# An antibody Fv against a DUF4926 protein from Pseudomonas japonica

Target, a DUF4926 domain-containing protein: MFKEYDVVVAVNSLSDQVFPGCTGVVLLCLDSDHYEVEFVDGDGESLEVLTVSEAALELKEDSGQS

Starting Fv: VH: EVQLVESGGGLVQPGGSLRLSCAASGFSISKNAIHWVRQAPGKGLEWVAYIDLKIDVASYADSVKGRFTISADTSKNTAYLQMNSLRAEDTAVYYCARIGKGKGFAYDYWGQGTLVTVSS VL: DIQMTQSPSSLSASVGDRVTITCRASQSIEDWLAWYQQKPGKAPKLLIYSATTLQSGVPSRFSGSRSGTDFTLTISSLQPEDFATYYCQQSWQLPFTFGQGTKVEIK

Here is the predicted structure of the unmutated complex.
Amino acid sequence: MFKEYDVVVAVNSLSDQVFPGCTGVVLLCLDSDHYEVEFVDGDGESLEVLTVSEAALELKEDSGQS
Amino acid sequence: EVQLVESGGGLVQPGGSLRLSCAASGFSISKNAIHWVRQAPGKGLEWVAYIDLKIDVASYADSVKGRFTISADTSKNTAYLQMNSLRAEDTAVYYCARIGKGKGFAYDYWGQGTLVTVSS
Amino acid sequence: DIQMTQSPSSLSASVGDRVTITCRASQSIEDWLAWYQQKPGKAPKLLIYSATTLQSGVPSRFSGSRSGTDFTLTISSLQPEDFATYYCQQSWQLPFTFGQGTKVEIK
Repeated sequence: MFKEYDVVVAVNSLSDQVFPGCTGVVLLCLDSDHYEVEFVDGDGESLEVLTVSEAALELKEDSGQS
Repeated sequence: EVQLVESGGGLVQPGGSLRLSCAASGFSISKNAIHWVRQAPGKGLEWVAYIDLKIDVASYADSVKGRFTISADTSKNTAYLQMNSLRAEDTAVYYCARIGKGKGFAYDYWGQGTLVTVSS
Repeated sequence: DIQMTQSPSSLSASVGDRVTITCRASQSIEDWLAWYQQKPGKAPKLLIYSATTLQSGVPSRFSGSRSGTDFTLTISSLQPEDFATYYCQQSWQLPFTFGQGTKVEIK
């Protein structure tokens, strides 16, 4: 389960701009299995906001929120 | 016109090092990911590594991790593959290829390859 | 890692024949599959991307299709210049992986 503001990495291809290894930040936890994630470039600028399943993501950095 | 030109291949002893270059023209390596794909003589294709400067990522196949380092110099529009601790099984033609935009992350352009031979 | 299994490993056919090459993924990769042609001594050339989309400049006799995890490259009427080895490649997950290749020989 991911939390809001977790830093995540795409595990599989998600769109023409978001491929495996792309970093994102969880914006919303939509349900137990789906998340709204903002994928970003190396400068932290938004590439795309996508709704993705938990299986498409891997945790990179815990948000530290409780 | 889009071109990729590999250079730096040659004969090297096991344990040695080589640095391959992939000079790009007709597009910017800051906007397109560059992958290295190799082909052992008479064999199929194997992904080696990639660099994507737009998202600041480099990644490696397990078989080369810790021995190979991919980098880029945007002022020369050139990607590099530093190969250390070379082994006989690294013998191959090394291609660089770019990811085509909007093409399902397929490689739409390839260089002609540079041969690396690792032999005693 | 995702294994891509091509069949056949090789085939011989006559000019004008319909040729079919198949590629099976070891798990779902949706449509994230490409087909390449490689002639001896040359780099691979992209034929099909996203499973079914023909790359610009590629003759219309080439086509791709998908059924689940089974992918097919078809050459509707084989030409002499189609003598080559063909590879499928998945771009769903790293490491990107290729099928072992299918060598097409003209009789």

The site centres on a target loop running from V11 to P20, flanked by strand residues G21, C22, V40, D41 and L47 and by loop residue G42. The binder's heavy chain (HC) gathers around F19, while its light chain (LC) meets N12, S13, S15 and P20. Binder residues carry a chain label and are numbered sequentially along each chain; unlabelled residues belong to the target.

All structures and outcomes here are computed, and none has been tested in the laboratory. Each variant is compared with the reference, the best design up to that point, which is initially the starting Fv.

## 1. HC 56

Replacing D with L at HC position 56, in CDR-H2, leaves predicted binding about the same. The aspartate only grazes G42, whereas leucine rests against it. Glycine offers little surface to bury, which may explain the indifference. The replacement is dropped.

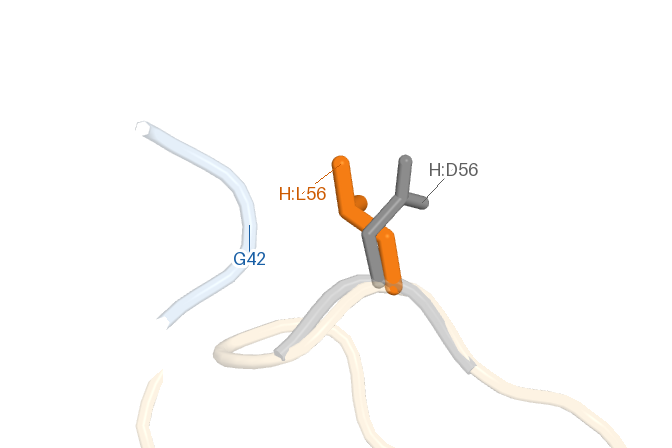
D to L at HC position 56 beside G42, with the old side chain gray, the new one orange and the target blue. Here and below, any dashes link polar atoms that lie close in one sampled model; some don't hold up in repeat predictions, and the text doesn't count them.

## 2. LC 32 and LC 93

W to Q at LC position 32, with Q to N at LC position 93, gives a predicted loss and is discarded. In the reference, LC W32 of CDR-L1 covers S13 and S15, and LC Q93 of CDR-L3 lies against N12. The variant has no reliable modelled pose. Both side chains shrink, so either could leave the loop less well supported.

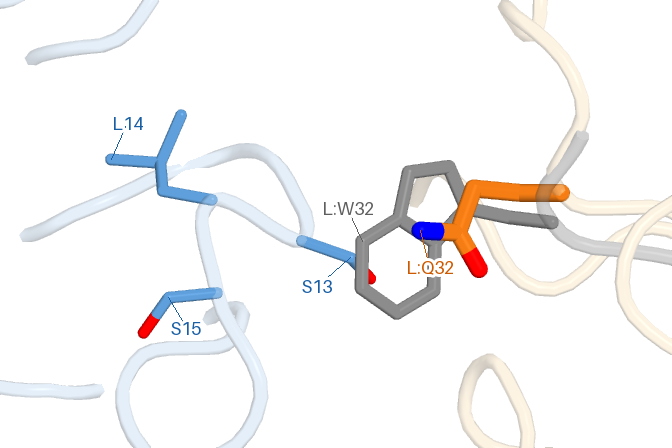
W to Q at LC position 32, with S13, L14 and S15.

## 3. HC 52 and LC 94

With D to I at HC position 52 and L to M at LC position 94, the modelled interaction gets weaker. The original residues touch F19 and P20, respectively. The variant cannot be placed with confidence, so its contacts offer no explanation, and the reference stands.

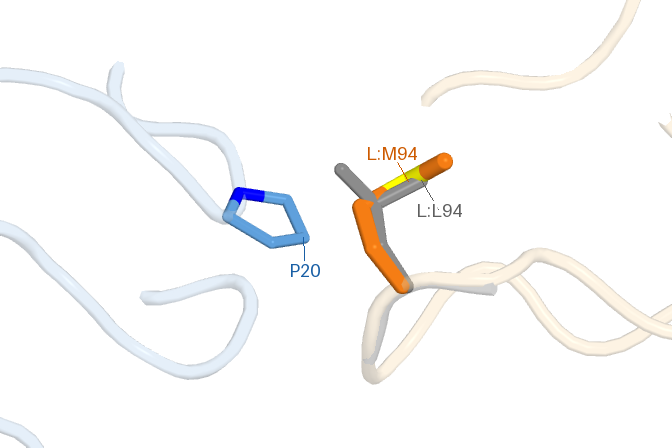
L to M at LC position 94, next to P20.

## 4. HC 105 and LC 91

F to Y at HC position 105 and S to G at LC position 91 together bring a large predicted loss. HC F105, in CDR-H3, nestles among S13, S15, D16, V18 and F19, while the LC S91 backbone hydrogen-bonds to S13. An added hydroxyl might crowd this niche, or glycine might loosen CDR-L3, but the new pose is too uncertain to tell. Neither is kept.

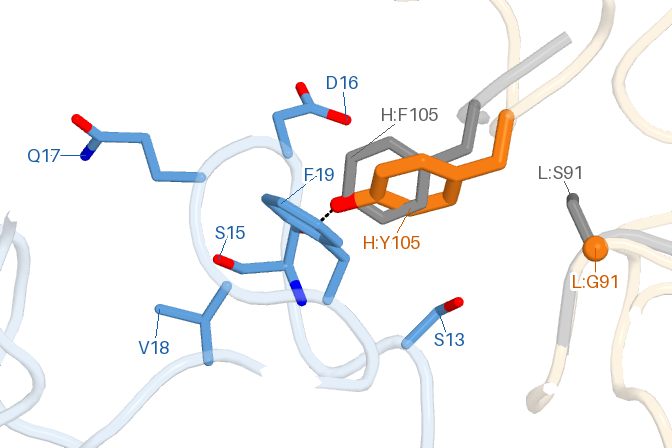
F to Y at HC position 105 and S to G at LC position 91, with the stretch from S13 to F19.

## 5. HC 55 and LC 91

I to M at HC position 55, paired with S to G at LC position 91, makes no appreciable predicted difference and is set aside. Methionine keeps F19 but trades C22 for D41 and L47. LC G91 preserves the bond to S13, which needs only backbone. Glycine's tolerance here casts suspicion on the tyrosine in variant 4, without proving it responsible.

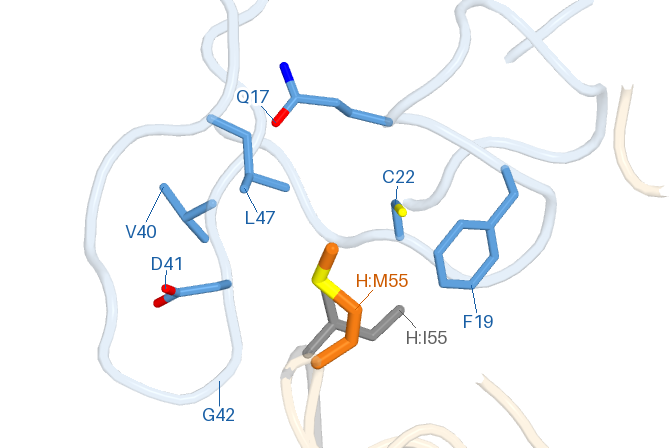
I to M at HC position 55, among F19, C22, D41 and L47.

## 6. HC 55 and LC 32

A variant with I to N at HC position 55 and W to D at LC position 32 is expected to be a weaker binder. No dependable pose emerges. Small polar groups replace both the isoleucine on F19 and C22 and the indole on S13 and S15, plausibly sacrificing packing at either site. The reference is unchanged.

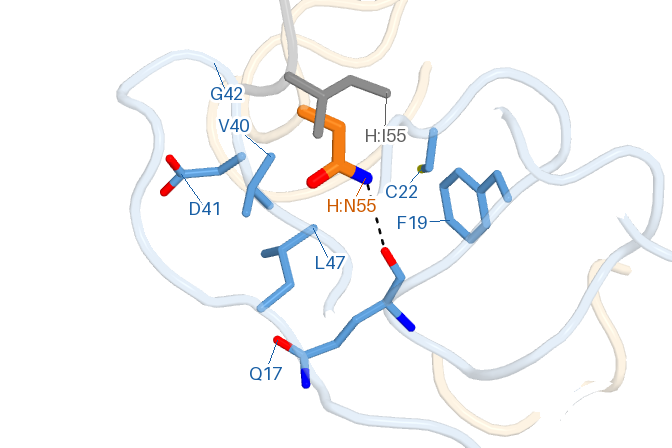
I to N at HC position 55, near F19 and C22.

## 7. HC 57 and HC 105

Predicted binding holds level after V to T at HC position 57 and F to S at HC position 105. Threonine, like valine, only brushes G21. Serine retains just F19 from the phenylalanine's broad footprint, and HC Y50 loses its packing on F19. The contacts do not explain why this costs so little. The pair is not adopted.

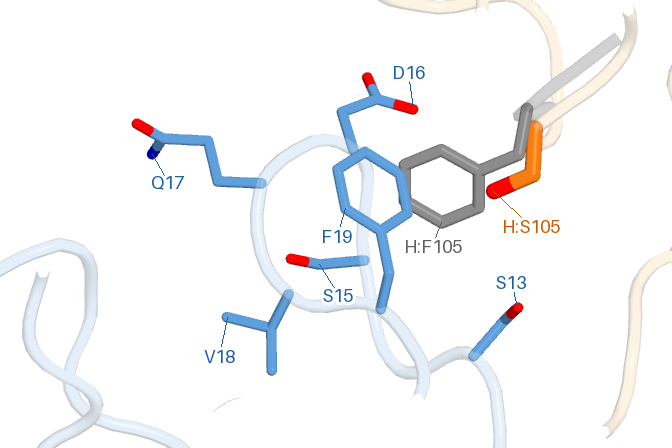
F to S at HC position 105, facing S13, S15, D16, V18 and F19.

## 8. HC 105 and LC 92

F to H at HC position 105, with W to Q at LC position 92, produces a large predicted gain. Histidine still packs against S13 and F19, and adds hydrogen bonds to S13 and the backbone of S15 and D16. The HC G102 backbone also gains a bond to D16. LC Q92 preserves the tryptophan's contact with N12 and backbone bond to S13.

A ring with polar nitrogens seems well matched to a niche lined with hydroxyls and peptide groups, although the two replacements are not tested separately. This variant becomes the reference.

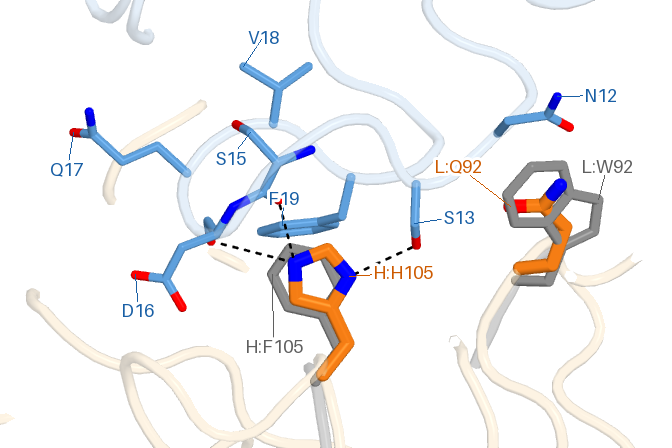
F to H at HC position 105 and W to Q at LC position 92, along the loop from N12 to F19.

## 9. HC 57 and HC 102

V to I at HC position 57 and G to R at HC position 102 are neutral in the prediction and are not retained. Isoleucine closes on G21, and arginine adds packing on D16 while keeping the backbone bond. However, HC Y50 and HC I55 lose packing on F19, perhaps cancelling any benefit.

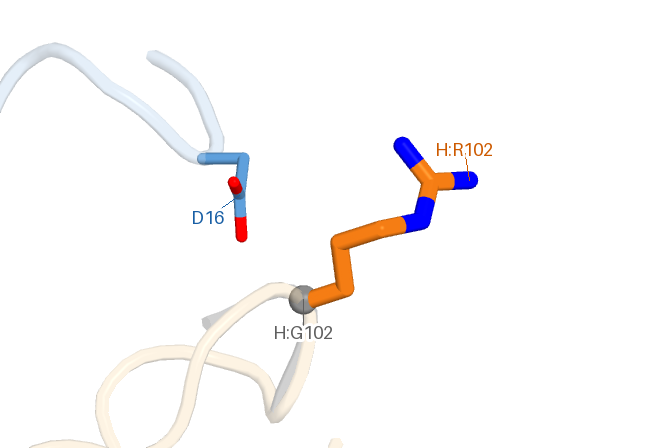
G to R at HC position 102, beside D16.

## 10. LC 32 and LC 92

The modelled interaction gets much weaker with W to F at LC position 32 and Q to F at LC position 92. In the reference, LC W32 covers S13 and S15 and hydrogen-bonds to the S13 backbone. Phenylalanine, smaller and without a donor, keeps only the packing on S13. LC F92 repeats the glutamine's contacts, so the visible damage lies at LC 32. The pair is rejected.

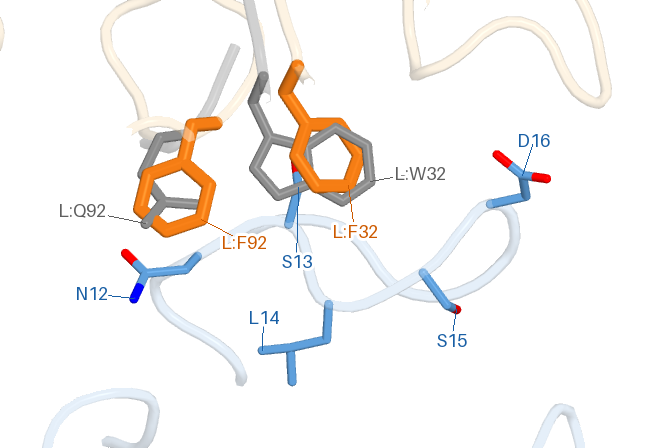
Q to F at LC position 92 and W to F at LC position 32, with N12 through D16.

## 11. HC 55

On its own, I to V at HC position 55 yields a predicted gain and sets a new reference. Valine keeps F19 and releases C22. HC H105 gains packing on D16 but loses its S13 contacts and its bond to the D16 backbone. A smaller hydrophobe may settle more easily beside F19, though the contacts do not account for the improvement.

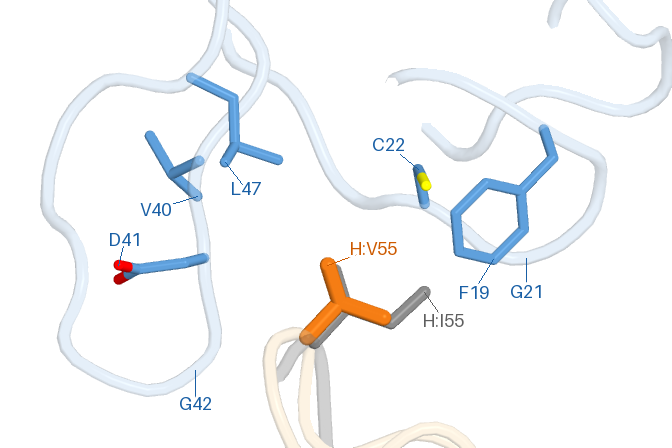
I to V at HC position 55, near F19 and C22.

## 12. HC 55 and LC 96

Combining V to I at HC position 55 with F to N at LC position 96 leaves the modelled interaction essentially unchanged. Isoleucine touches C22 and D41 instead of F19, and the faint contact of LC 96 moves from P20 to F19. HC H35 and LC L94 pick up F19 as HC D52 loses it, suggesting that packing is merely redistributed. Valine stays, as does LC F96.

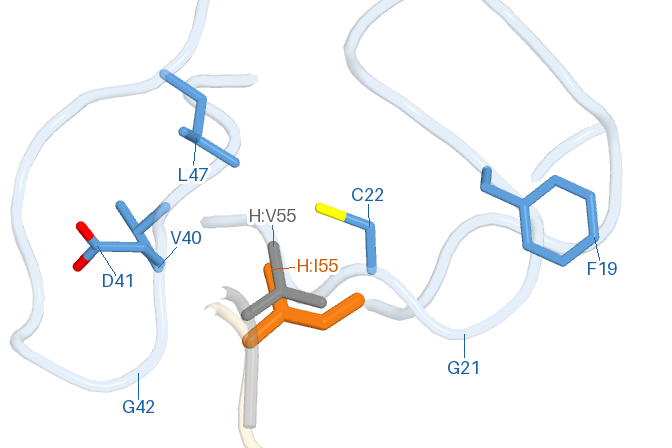
V to I at HC position 55, with F19, C22 and D41.

## 13. HC 52 and LC 92

D to S at HC position 52 and Q to F at LC position 92 make the modelled interaction stronger, and both enter the reference. Each keeps its predecessor's contacts: F19 for HC S52, N12 and S13 for LC F92. HC V55 reaches C22, and HC H105 trades packing on D16 for renewed packing and a hydrogen bond with S13. LC W32 loses its own bond to S13.

Removing a charge beside F19 may help, but the credit cannot be divided. Since LC F92 is accommodated here, the loss in variant 10 more likely stems from removing LC W32.

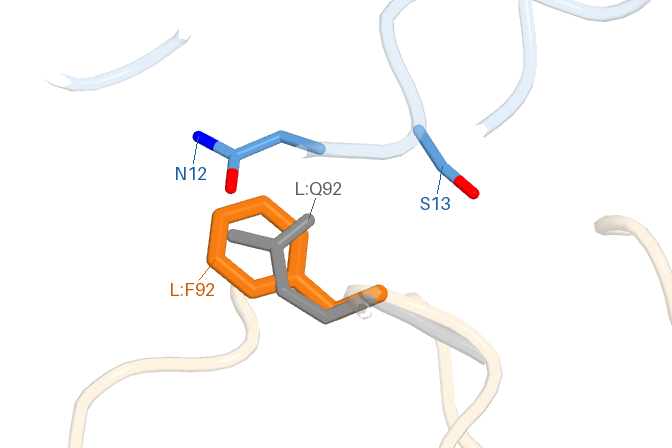
Q to F at LC position 92, against N12 and S13.

## 14. HC 55 and LC 94

Neither a predicted gain nor a loss follows V to I at HC position 55 with L to R at LC position 94. Isoleucine keeps F19 and C22, and arginine still lies on P20, presumably through its aliphatic stem. Around F19, HC A33 and HC I99 take over from HC Y50 and HC S52. HC K54 gains a bond to Q17, while LC Q93 leaves N12. The reference is retained.

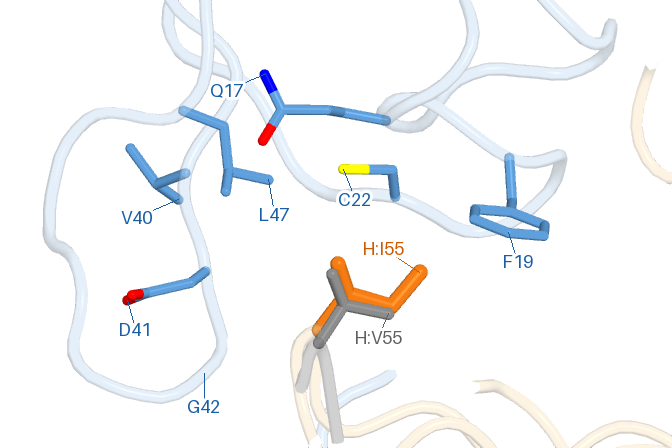
V to I at HC position 55, beside Q17, F19 and C22.

## 15. HC 56

D to V at HC position 56 has no clear effect on predicted binding and is dropped. Like leucine earlier, valine sits closer against G42 than aspartate does, to no apparent benefit.

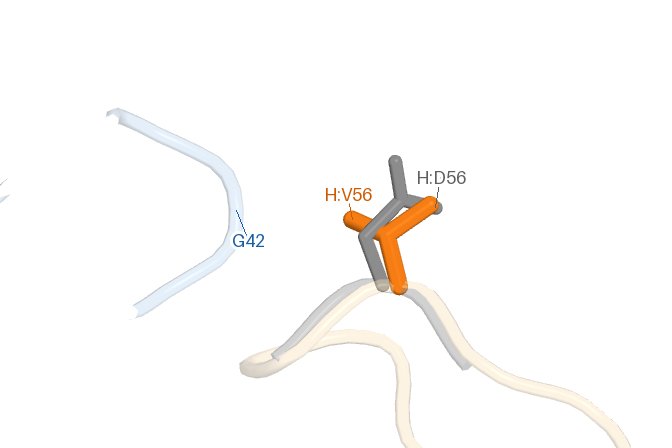
D to V at HC position 56, next to G42.

## 16. LC 94

With L to Y at LC position 94, the Fv is expected to be a weaker binder, so leucine remains. Tyrosine still touches P20, and HC K54 gains a bond to Q17. The contacts reveal no cause, but a rigid ring may fit less well than leucine or the flexible arginine.

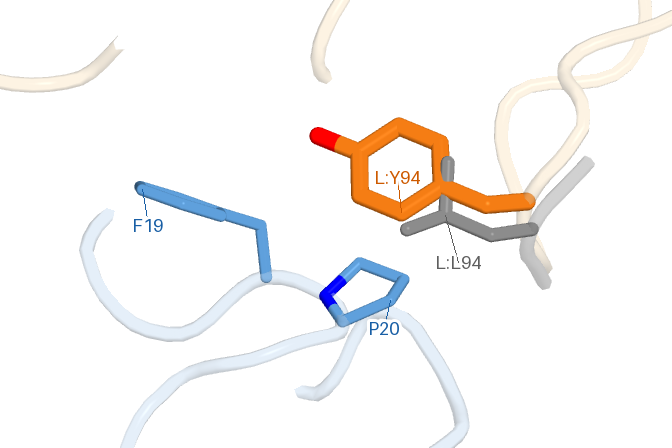
L to Y at LC position 94, with F19 and P20.

## 17. HC 50

Y to K at HC position 50, at the start of CDR-H2, incurs a predicted loss and is discarded. Lysine reproduces both the packing on F19 and the bond to the P20 backbone, and HC K54 again reaches Q17. A flexible, charged chain is probably a poorer neighbour for F19 than an aromatic ring.

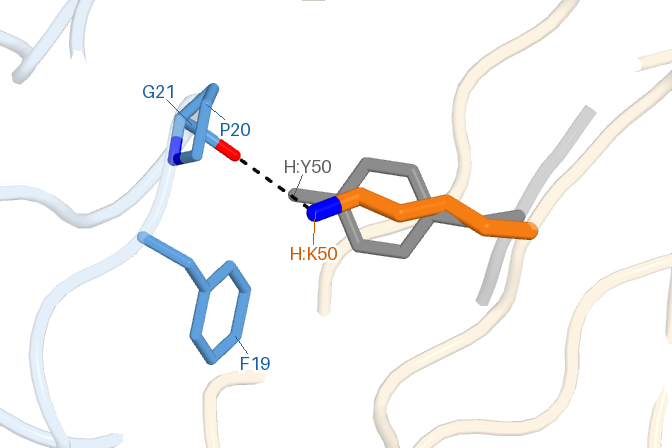
Y to K at HC position 50, beside F19, P20 and G21.

## 18. HC 56

After D to E at HC position 56, predicted binding stays much as it is. The longer side chain reaches G42 but brings its negative charge close to D43. Both effects may be minor at this edge of the site, and aspartate is kept.

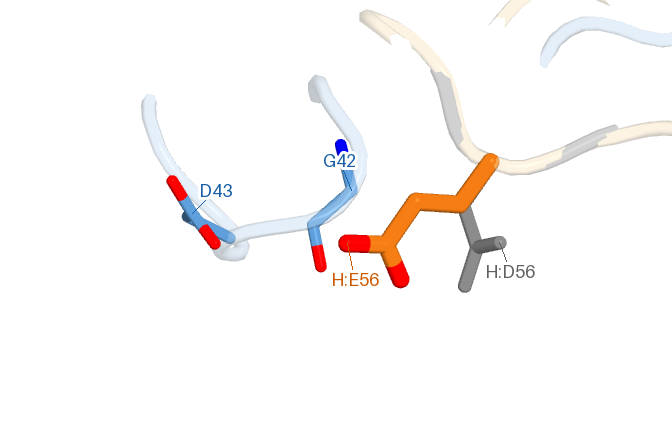
D to E at HC position 56, near G42 and D43.

## What the target wants

The best design overall is variant 13, which carries HC S52, HC V55, HC H105 and LC F92. It has a confidently modelled interface and is expected to be a much stronger binder than the starting Fv.

Final Fv: VH: EVQLVESGGGLVQPGGSLRLSCAASGFSISKNAIHWVRQAPGKGLEWVAYISLKVDVASYADSVKGRFTISADTSKNTAYLQMNSLRAEDTAVYYCARIGKGKGHAYDYWGQGTLVTVSS VL: DIQMTQSPSSLSASVGDRVTITCRASQSIEDWLAWYQQKPGKAPKLLIYSATTLQSGVPSRFSGSRSGTDFTLTISSLQPEDFATYYCQQSFQLPFTFGQGTKVEIK

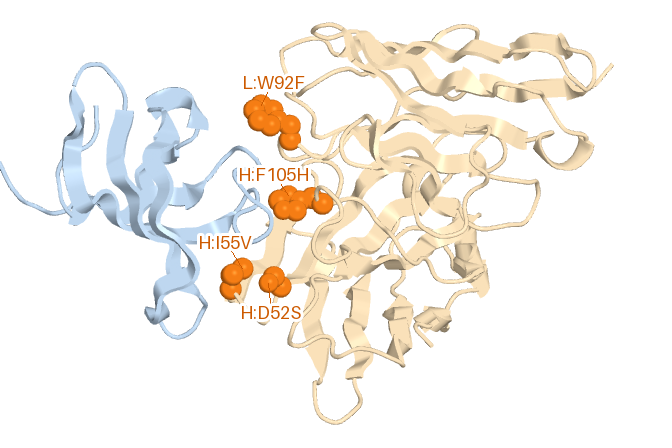
The final complex, with the target pale blue, the binder pale orange and side chains that differ from the start as orange spheres.

The predictions favor a largely uncharged surround for F19: aromatic HC Y50, small HC S52 and compact, hydrophobic HC V55. Along S13 to D16, they favor a polar ring at HC 105 and the broad indole of LC W32. Backbone hydrogen bonds from HC K54, HC G102, LC S91 and LC F92 secure G42, D16 and S13, with some latitude in side chain at the latter three positions. LC Q93 meets N12, and aliphatic LC L94 suits P20.

The predictions argue against lysine at HC 50 and tyrosine at LC 94. On evidence from paired replacements only, they also discourage removing LC W32 or placing tyrosine at HC 105. Extra packing from HC 56 or HC 57 onto the target's glycines brings no evident reward.